User: A tryptophan sits in a loop at the binding site of this target, a DUF3783 domain-containing protein from Spirochaetales. How does a nanobody meet that surface?

Target: MNNPVIVMHGFTHEQMISIMRAAKAAAKEAGVDPLSIAFSSSTPTNMEWKLKDLIAEVREEHEYMKKNPPNGGRVV

Starting nanobody: EVQLLESGGGLVQAGDSLRLSCAASGRATSEYSMGWFRQAPGKEREFVAAIDWSGGSTYYADSVKGRFTISRDNAKNTVYLQMNSLKPEDTAIYYCAARSENRVYDFYDPDGYPYWGQGTQVTVSS

The two are predicted to dock like this:
């Protein structure tokens, strides 16, 4: 699976959330599943990584979430 | 993967304090933004508090501001929720949640957190 990744650098947390919401809305208009997009932020740690490693890590966690969705707190 | 285990729940009286703990294993808490959510019977899971990976930014639901404090101790690999001035409305199962530092999510949205604990019951009687 080659889910798209958007990497943000230089934004505050609130700005990143706002941009993420706008990007999901635009993706929906463009025929892209908004839930397929993995959003990433630079950190002091990952700034030291090769870009391919950051993309791979972000994709891996995204796929984990798709396979293990939250139950909305429902008790089974 | 990170595994999360909540503890510290129990039965208390209105006005009491409790401290919940969320112990992480498999990965260090310094690699994750952490959140607390709660769910009362018959209600949707709701956001309570979050702390970013740096520990410098904390976020709270309006209903708990001034009463609850989220914190973490990276040396103990544990995140805490200090709950003061508890009310019967705070009665719920409290869940700890985590997401990696490399991903951006709306911290209010439980769908943005891939990793969850099993929950700990907090009951506040009047």
């Amino acid at each position: 699976m080659n889910n798209p990744v958007i990497v943000m650098h230089g934004f505050t947390h609130e700005q990143m959330i706002s941009i993420m919401r706008a990007a999901k809305a635009a993706a929906k208009e463009a025929g892209v599943d908004p839930l397929s997009i993995a959003f990433s932020s630079s950190t002091p740690t990952n700034m030291e990584w090769k870009l391919k490693d950051l993309i791979a890590e972000v994709r891996e966690e995204h796929e984990y979430m798709k396979k293990n969705p939250p139950n909305g707190g429902r008790v089974v | 993967e990170v595994q999360l285990l909540e503890s510290g729940g129990g039965l208390v009286q209105a006005g009491d304090s409790l401290r919940l703990s969320c112990a992480a294993s498999g990965r260090a808490t310094s690699e994750y933004s952490m959140g607390w959510f709660r769910q009362a019977p018959g209600k949707e899971r709701e956001f309570v508090a979050a702390i970013d990976w740096s520990g410098g930014s904390t976020y709270y639901a309006d209903s708990v501001k001034g009463r609850f404090t989220i914190s973490r101790d990276n040396a103990k690999n544990t995140v805490y929720l200090q709950m003061n001035s508890l009310k019967p409305e705070d009665t719920a199962i409290y869940y700890c949640a985590a997401r990696s530092e490399n991903r951006v999510y709306d911290f209010y949205d439980p769908d943005g957190y891939p990793y969850w604990g099993q929950g700990t019951q907090v009951t506040v009687s009047s």

Model: Mostly through its third binding loop, CDR3. There Asn102 touches that tryptophan, the target's Trp49, while Val104 lies along the target strand from Phe39 to Ser41, and Arg103 and Asp106 form salt bridges with the target's Glu61 and Arg21. Numbering is sequential along each chain, with no antibody scheme. All structures and outcomes here are computed, and none has been measured.

User: The first trial is Phe107Pro, in CDR3. Which way is affinity predicted to shift?

Model: Neither way; it is likely unchanged. Proline touches the target's His13 as phenylalanine does, so an aromatic ring seems unnecessary there. The starting design remains the current lead.

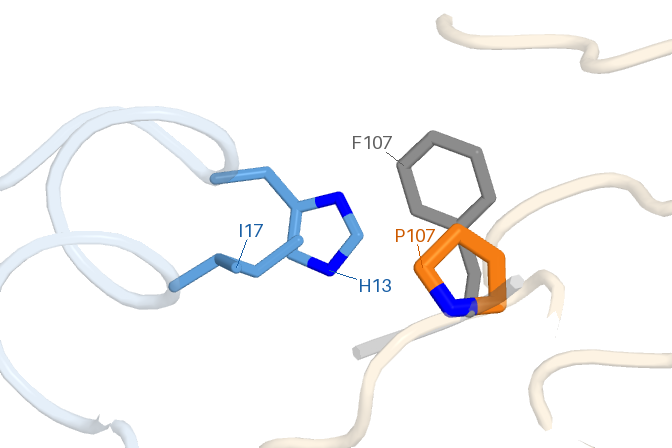
Phe107Pro beside the target's His13 and Ile17, with the old side chain gray, the new one orange and target residues blue. The close-ups each come from a single predicted structure, whose polar contacts are dashed; the discussion ignores those that don't recur across predictions.

User: Might Ser100Met+Tyr105Phe, both in CDR3, be expected to bind more poorly?

Model: Yes, poorer binding is expected. In the current lead, Ser100 hydrogen-bonds to the target's Glu61 and Tyr105 rests against its Met65. Both replacements remove a hydroxyl, but the variant cannot be placed reliably, and neither can be singled out.

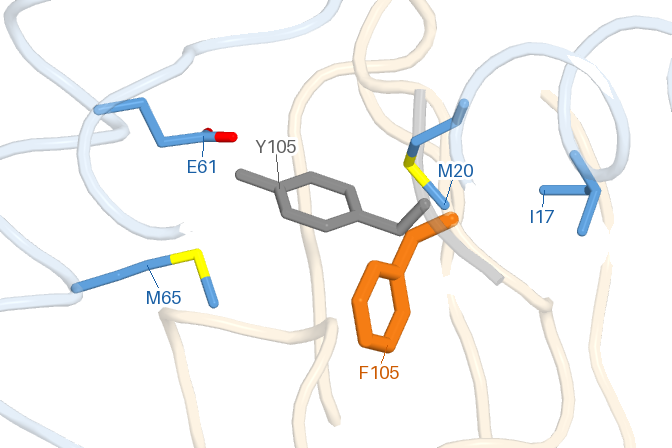
Tyr105Phe with the target's Ile17, Met20, Glu61 and Met65.

User: Does Tyr32Phe, in CDR1, make the binder less effective?

Model: No, it is predicted to be equally effective. Tyrosine only grazes the target's Glu61, and phenylalanine makes no lasting contact, so the hydroxyl appears to contribute little. Tyr32 stays.

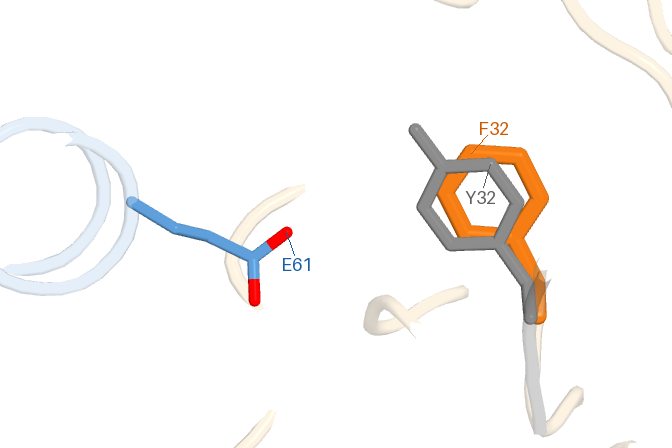
Tyr32Phe near the target's Glu61.

User: Should Ser30Ile, also in CDR1, bind worse than the current lead?

Model: No, it should bind better, and it becomes the current lead. Serine has no stable contact, whereas isoleucine reaches the target's Glu57. The binder's neighboring Glu31 gains a hydrogen bond to the target's Thr45, although Ser100 loses its side-chain bond to the target's Glu61. The larger nonpolar residue may help seat CDR1.

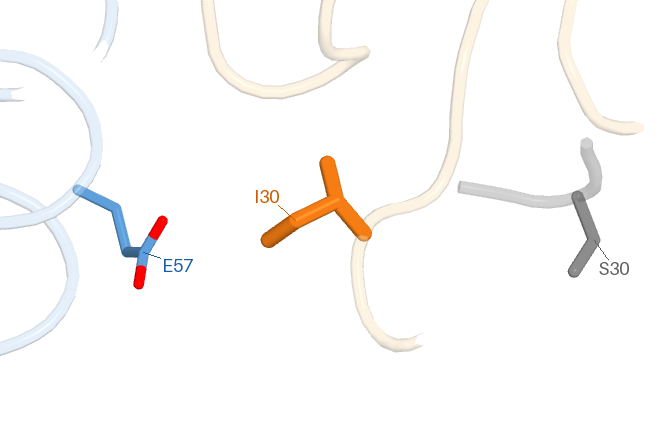
Ser30Ile beside the target's Glu57, with the old binder laid onto the new pose.

User: Where is Pro114Ile, late in CDR3, predicted to move affinity?

Model: Downward; affinity likely drops. Both residues touch the target's Glu61, Tyr64 and Met65. Elsewhere, hydrogen bonds to that glutamate rearrange and the binder's Val104 loses the target's Met8. A bulky branched side chain may nudge the loop out of position.

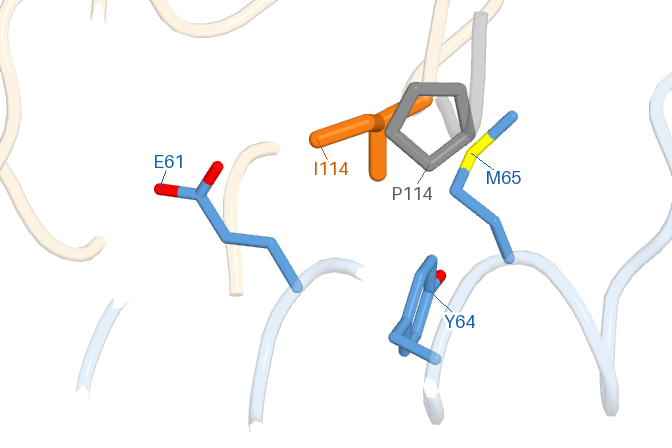
Pro114Ile against the target's Glu61, Tyr64 and Met65.

User: Might Asp111Asn, in the same loop, be expected to weaken binding?

Model: No, binding should be similar. Aspartate brushes the target's Met65 and Pro70, while asparagine meets its Arg74 and Val76, and the binder's Arg45 loses the target's Gly73. The charge seems dispensable, but the current lead is unchanged.

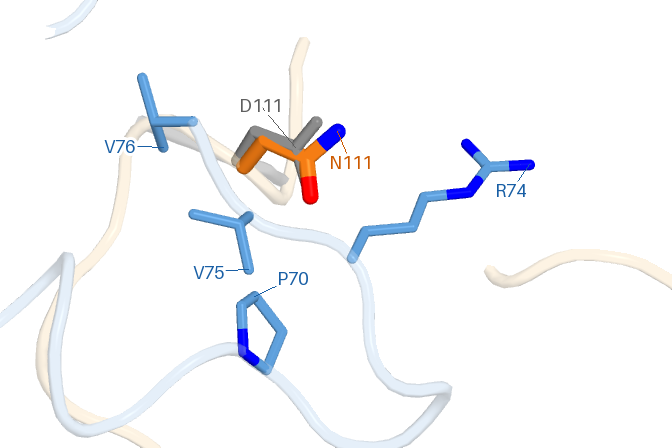
Asp111Asn with the target's Pro70, Arg74, Val75 and Val76.

User: Does Ser100Asp leave the binder less effective?

Model: Yes, it is predicted to be less effective. The backbone hydrogen bond to the target's Glu61 survives, but the new carboxylate sits close to both that residue and the target's Glu57. Repulsion between like charges is the probable cost.

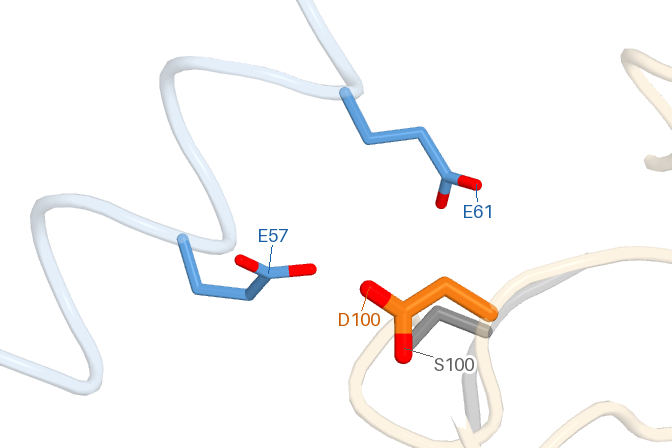
Ser100Asp near the target's Glu57 and Glu61.

User: Should Asp106Phe+Tyr115Val, both in CDR3, bind worse than the current lead?

Model: Yes, it should bind far worse. Phenylalanine cannot reproduce Asp106's salt bridge with the target's Arg21, and valine lacks the ring that Tyr115 lays against the target's Tyr64. Either could matter, and the variant's placement is too uncertain to show new contacts.

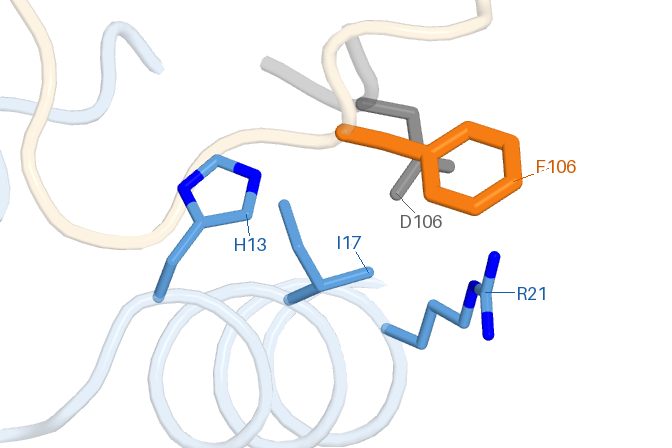
Asp106Phe with the target's His13, Ile17 and Arg21, the variant laid onto the earlier design's pose.

User: In which direction is Arg103Leu, in CDR3, predicted to shift affinity?

Model: Upward; affinity likely rises, making this the current lead. Arginine touches the target's Val58, hydrogen-bonds to its His62 and pairs with its Glu61, whereas leucine merely rests against that glutamate. Meanwhile the binder's Ile30 gains the target's Trp49, and its Glu31 adds hydrogen bonds to the target's Thr43 and Thr45 backbone. Some other CDR3 contacts lapse, so the benefit may come from CDR1 settling more closely.

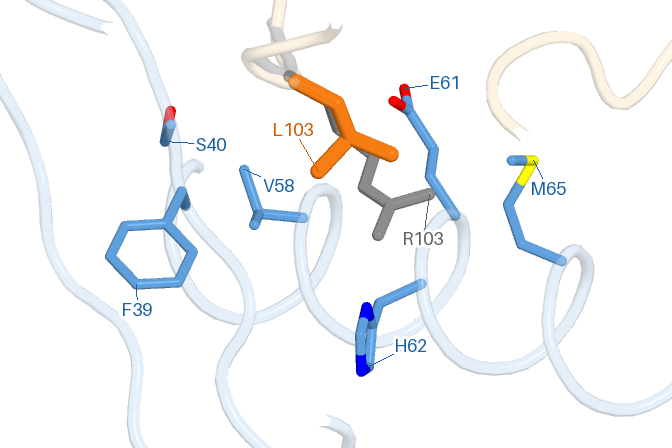
Arg103Leu among the target's Phe39, Ser40, Val58, Glu61, His62 and Met65.

User: Might Val104Ser, next door, be expected to bind more poorly?

Model: Yes, weaker binding is expected. Serine keeps the backbone pairing with the target's Phe39 and adds a hydrogen bond to its Ser40 backbone, but gives up valine's contacts with its Met8 and Met16. The newest CDR1 contacts also disappear. A hydroxyl seems a poor substitute for nonpolar bulk beside methionines.

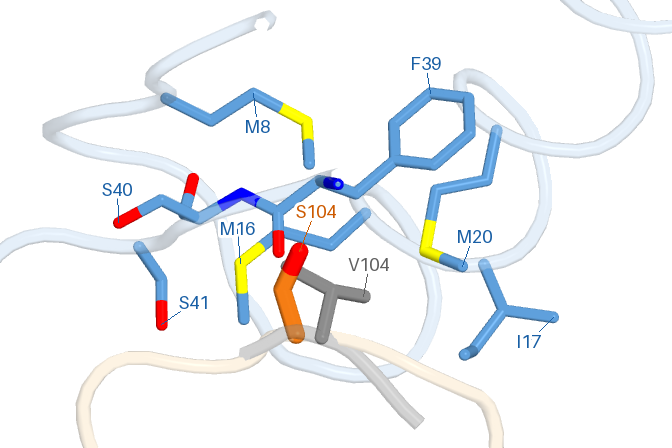
Val104Ser with the target's Met8, Met16, Ile17, Met20 and Phe39 to Ser41.

User: Does Ser57Leu+Pro114Ala, in CDR2 and CDR3, make the binder less effective?

Model: No, it is predicted to be more effective, and both replacements enter the current lead. Binder position 57 has no regular target contact before or after, and alanine touches the target's Tyr64 and Met65 as proline does. The binder's Asp111 loses its hold on the target's Pro70. These contacts do not explain the gain, and neither replacement can take the credit alone.

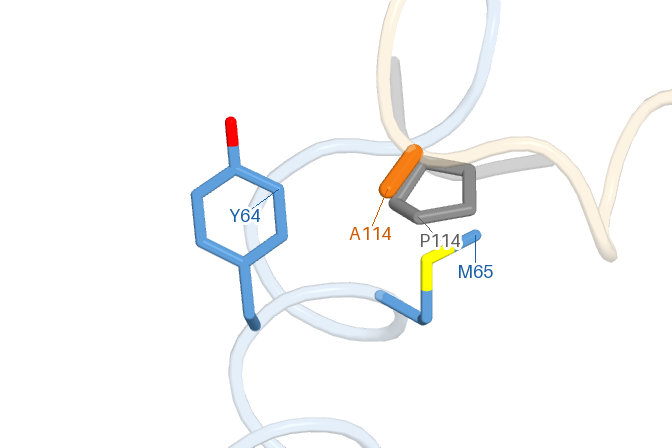
Pro114Ala against the target's Tyr64 and Met65.

User: Should Phe107Asp bind worse than the current lead?

Model: Yes, it should bind worse. Aspartate hydrogen-bonds to the target's His13 where phenylalanine lies against it, and the binder's Gln39 picks up the target's Gly73 and Val75. Since proline is tolerated here, the position may prefer a nonpolar surface to a charge that is costly to strip of water.

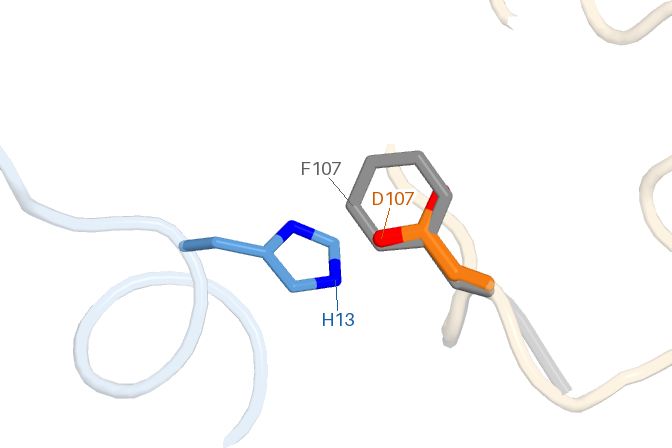
Phe107Asp beside the target's His13.

User: What shift in affinity is predicted for Ile30Tyr?

Model: A downward one. Tyrosine keeps the contact with the target's Trp49 and also reaches its Glu57 and Glu61, but the binder's Glu31 loses its bond to the target's Thr45 backbone. With serine also behind isoleucine, a medium-sized nonpolar residue may fit best.

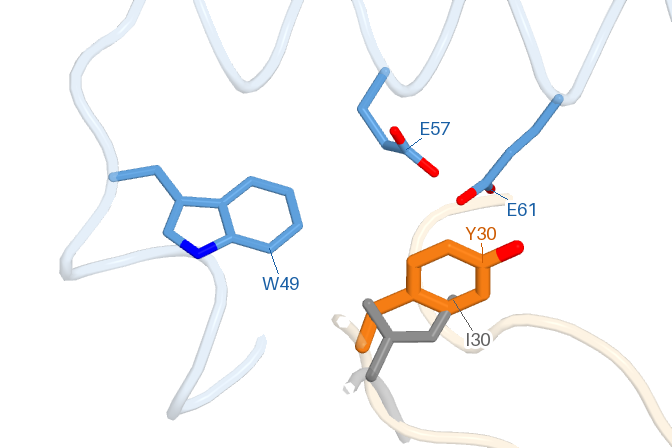
Ile30Tyr with the target's Trp49, Glu57 and Glu61.

User: Might Tyr113Ala, in CDR3, be expected to bind more poorly?

Model: Yes, far poorer binding is expected. Tyrosine only skims the target's Met65 and Pro70, and alanine still skims the methionine. Yet the binder's Ile30 loses the target's Trp49 and its Glu31 loses hydrogen bonds, while its Arg27 gains salt bridges to the target's Glu57 and Glu60. Such distant changes suggest that the ring supports the loop's shape.

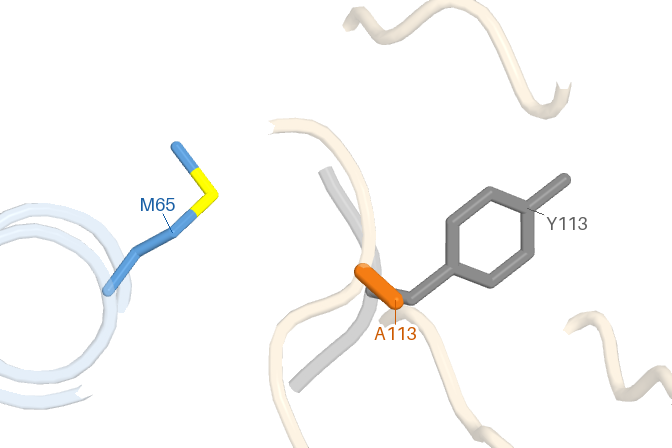
Tyr113Ala near the target's Met65.

User: Does Asp52Ser+Tyr105Val, in CDR2 and CDR3, leave the binder less effective?

Model: Yes, far less effective, according to the prediction. Asp52 has no lasting target contact, and Tyr105 lightly touches the target's His13, Ile17 and Met65. Those contacts hardly explain so large a drop, and no dependable placement emerges to separate the replacements.

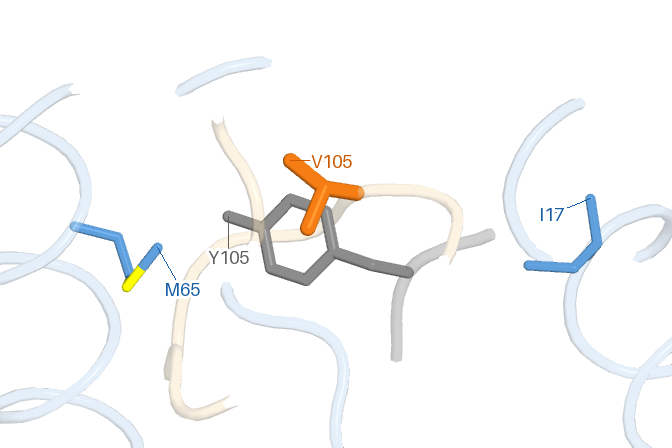
Tyr105Val with the target's Ile17 and Met65, the variant laid onto the earlier design's pose.

User: Should Tyr105Trp+Asp111Glu bind worse than the current lead?

Model: Yes, it should bind far worse. Both larger side chains turn glancing contacts into firmer ones: tryptophan meets the target's His13, adding a backbone hydrogen bond, and glutamate meets its Pro70. The binder's Val104 also gains the target's Met20. Nothing here accounts for the loss or assigns it to one replacement.

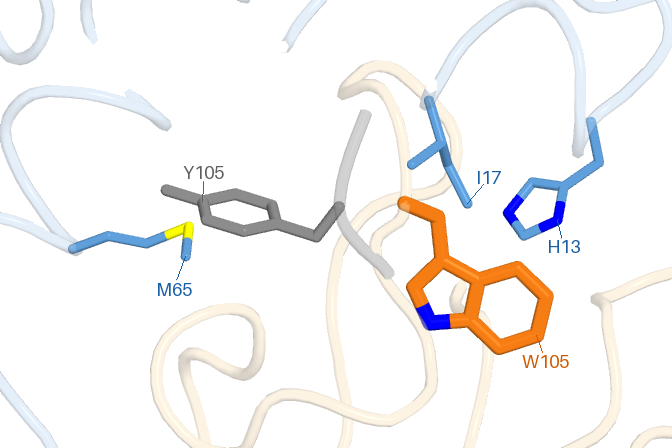
Tyr105Trp with the target's His13, Ile17 and Met65.

User: Which way is Asp111Pro+Tyr113Lys predicted to move affinity?

Model: Sharply downward. Proline grazes the target's Pro70, much as aspartate does. Lysine lies against the target's Tyr64 and Met65, while the binder's Ala114 loses that methionine and its Leu103 gains the target's Val58 and His62. Losing the Tyr113 ring again may be responsible, but proline could also distort the loop.

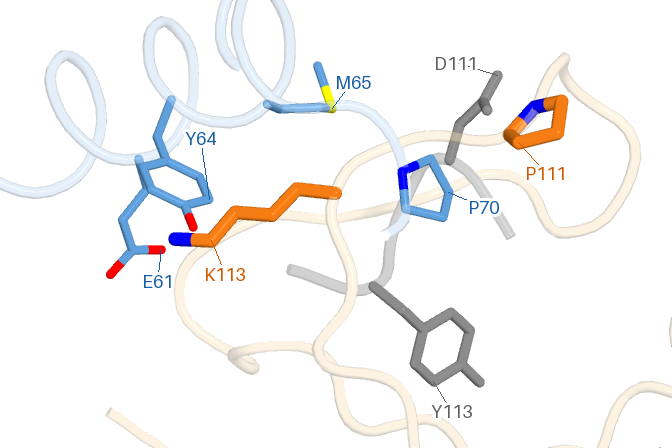
Asp111Pro+Tyr113Lys with the target's Glu61, Tyr64, Met65 and Pro70.

User: Might Glu31Met, in CDR1, be expected to weaken binding?

Model: Yes, much weaker binding is expected. Glutamate hydrogen-bonds to the target's Thr43 and Thr45, including the latter's backbone, while methionine finds no stable contact. The binder's Ile30 also loses the target's Trp49. Although the binder's Glu101 takes up a bond to Thr43, CDR1 appears to have lost its anchor.

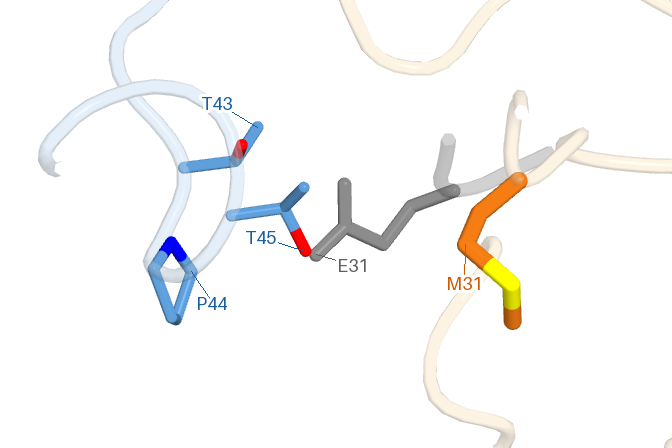
Glu31Met beside the target's Thr43, Pro44 and Thr45.

User: Does Tyr105Leu make the binder less effective?

Model: Yes, it is predicted to be less effective. Tyrosine's light contacts give way to a backbone hydrogen bond with the target's His13. The binder's Arg27 gains a salt bridge to the target's Glu57, but its Asp106 loses the one to the target's Arg21. Tyrosine may help position that neighboring aspartate.

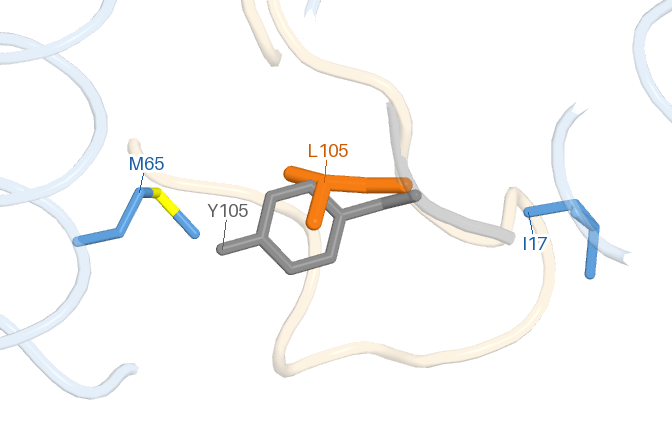
Tyr105Leu near the target's Ile17 and Met65.

User: Which design comes out best overall?

Model: The one carrying Ser30Ile+Ser57Leu+Arg103Leu+Pro114Ala. It is predicted to bind far better than the start, with moderate confidence in the modelled interface.

Final nanobody: EVQLLESGGGLVQAGDSLRLSCAASGRATIEYSMGWFRQAPGKEREFVAAIDWSGGLTYYADSVKGRFTISRDNAKNTVYLQMNSLKPEDTAIYYCAARSENLVYDFYDPDGYAYWGQGTQVTVSS

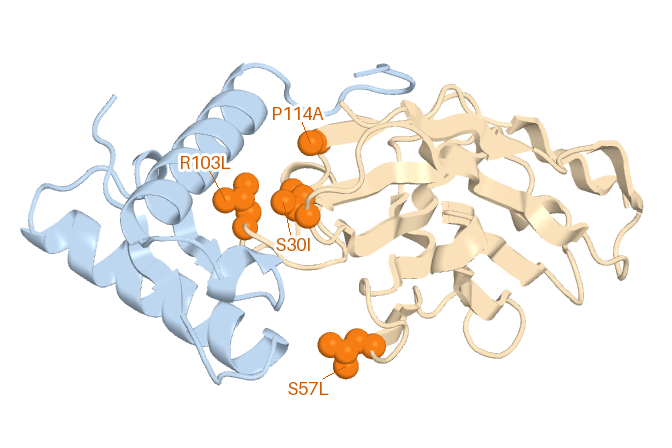
The whole final complex, with the target pale blue, the binder pale orange and side chains that differ from the start as orange spheres.

User: So what does this target want from a binder?

Model: The predictions favor a CDR3 that pairs its backbone with the target strand from Phe39 to Ser41, through Asn102 and a nonpolar Val104 that also reaches the target's Met16. In CDR1, they favor a medium-sized nonpolar Ile30 against the target's Trp49 and a hydrogen-bond acceptor, Glu31, at its Thr43 and Thr45.

Beside the target's Glu61, the binder does best with a small neutral Ser100 and with leucine at 103, even at the price of a salt bridge. The best design also keeps Asp106 paired with the target's Arg21, a nonpolar residue at 107 against its His13, and a compact one at 114 against its Tyr64 and Met65. Alanine there is tested only together with the binder's Leu57.

The predictions argue against negative charge at binder positions 100 and 107, serine at 104, methionine at 31, tyrosine at 30 and isoleucine at 114. They also favor keeping Tyr105 and Tyr113, which touch the target only lightly but may hold CDR3 in shape.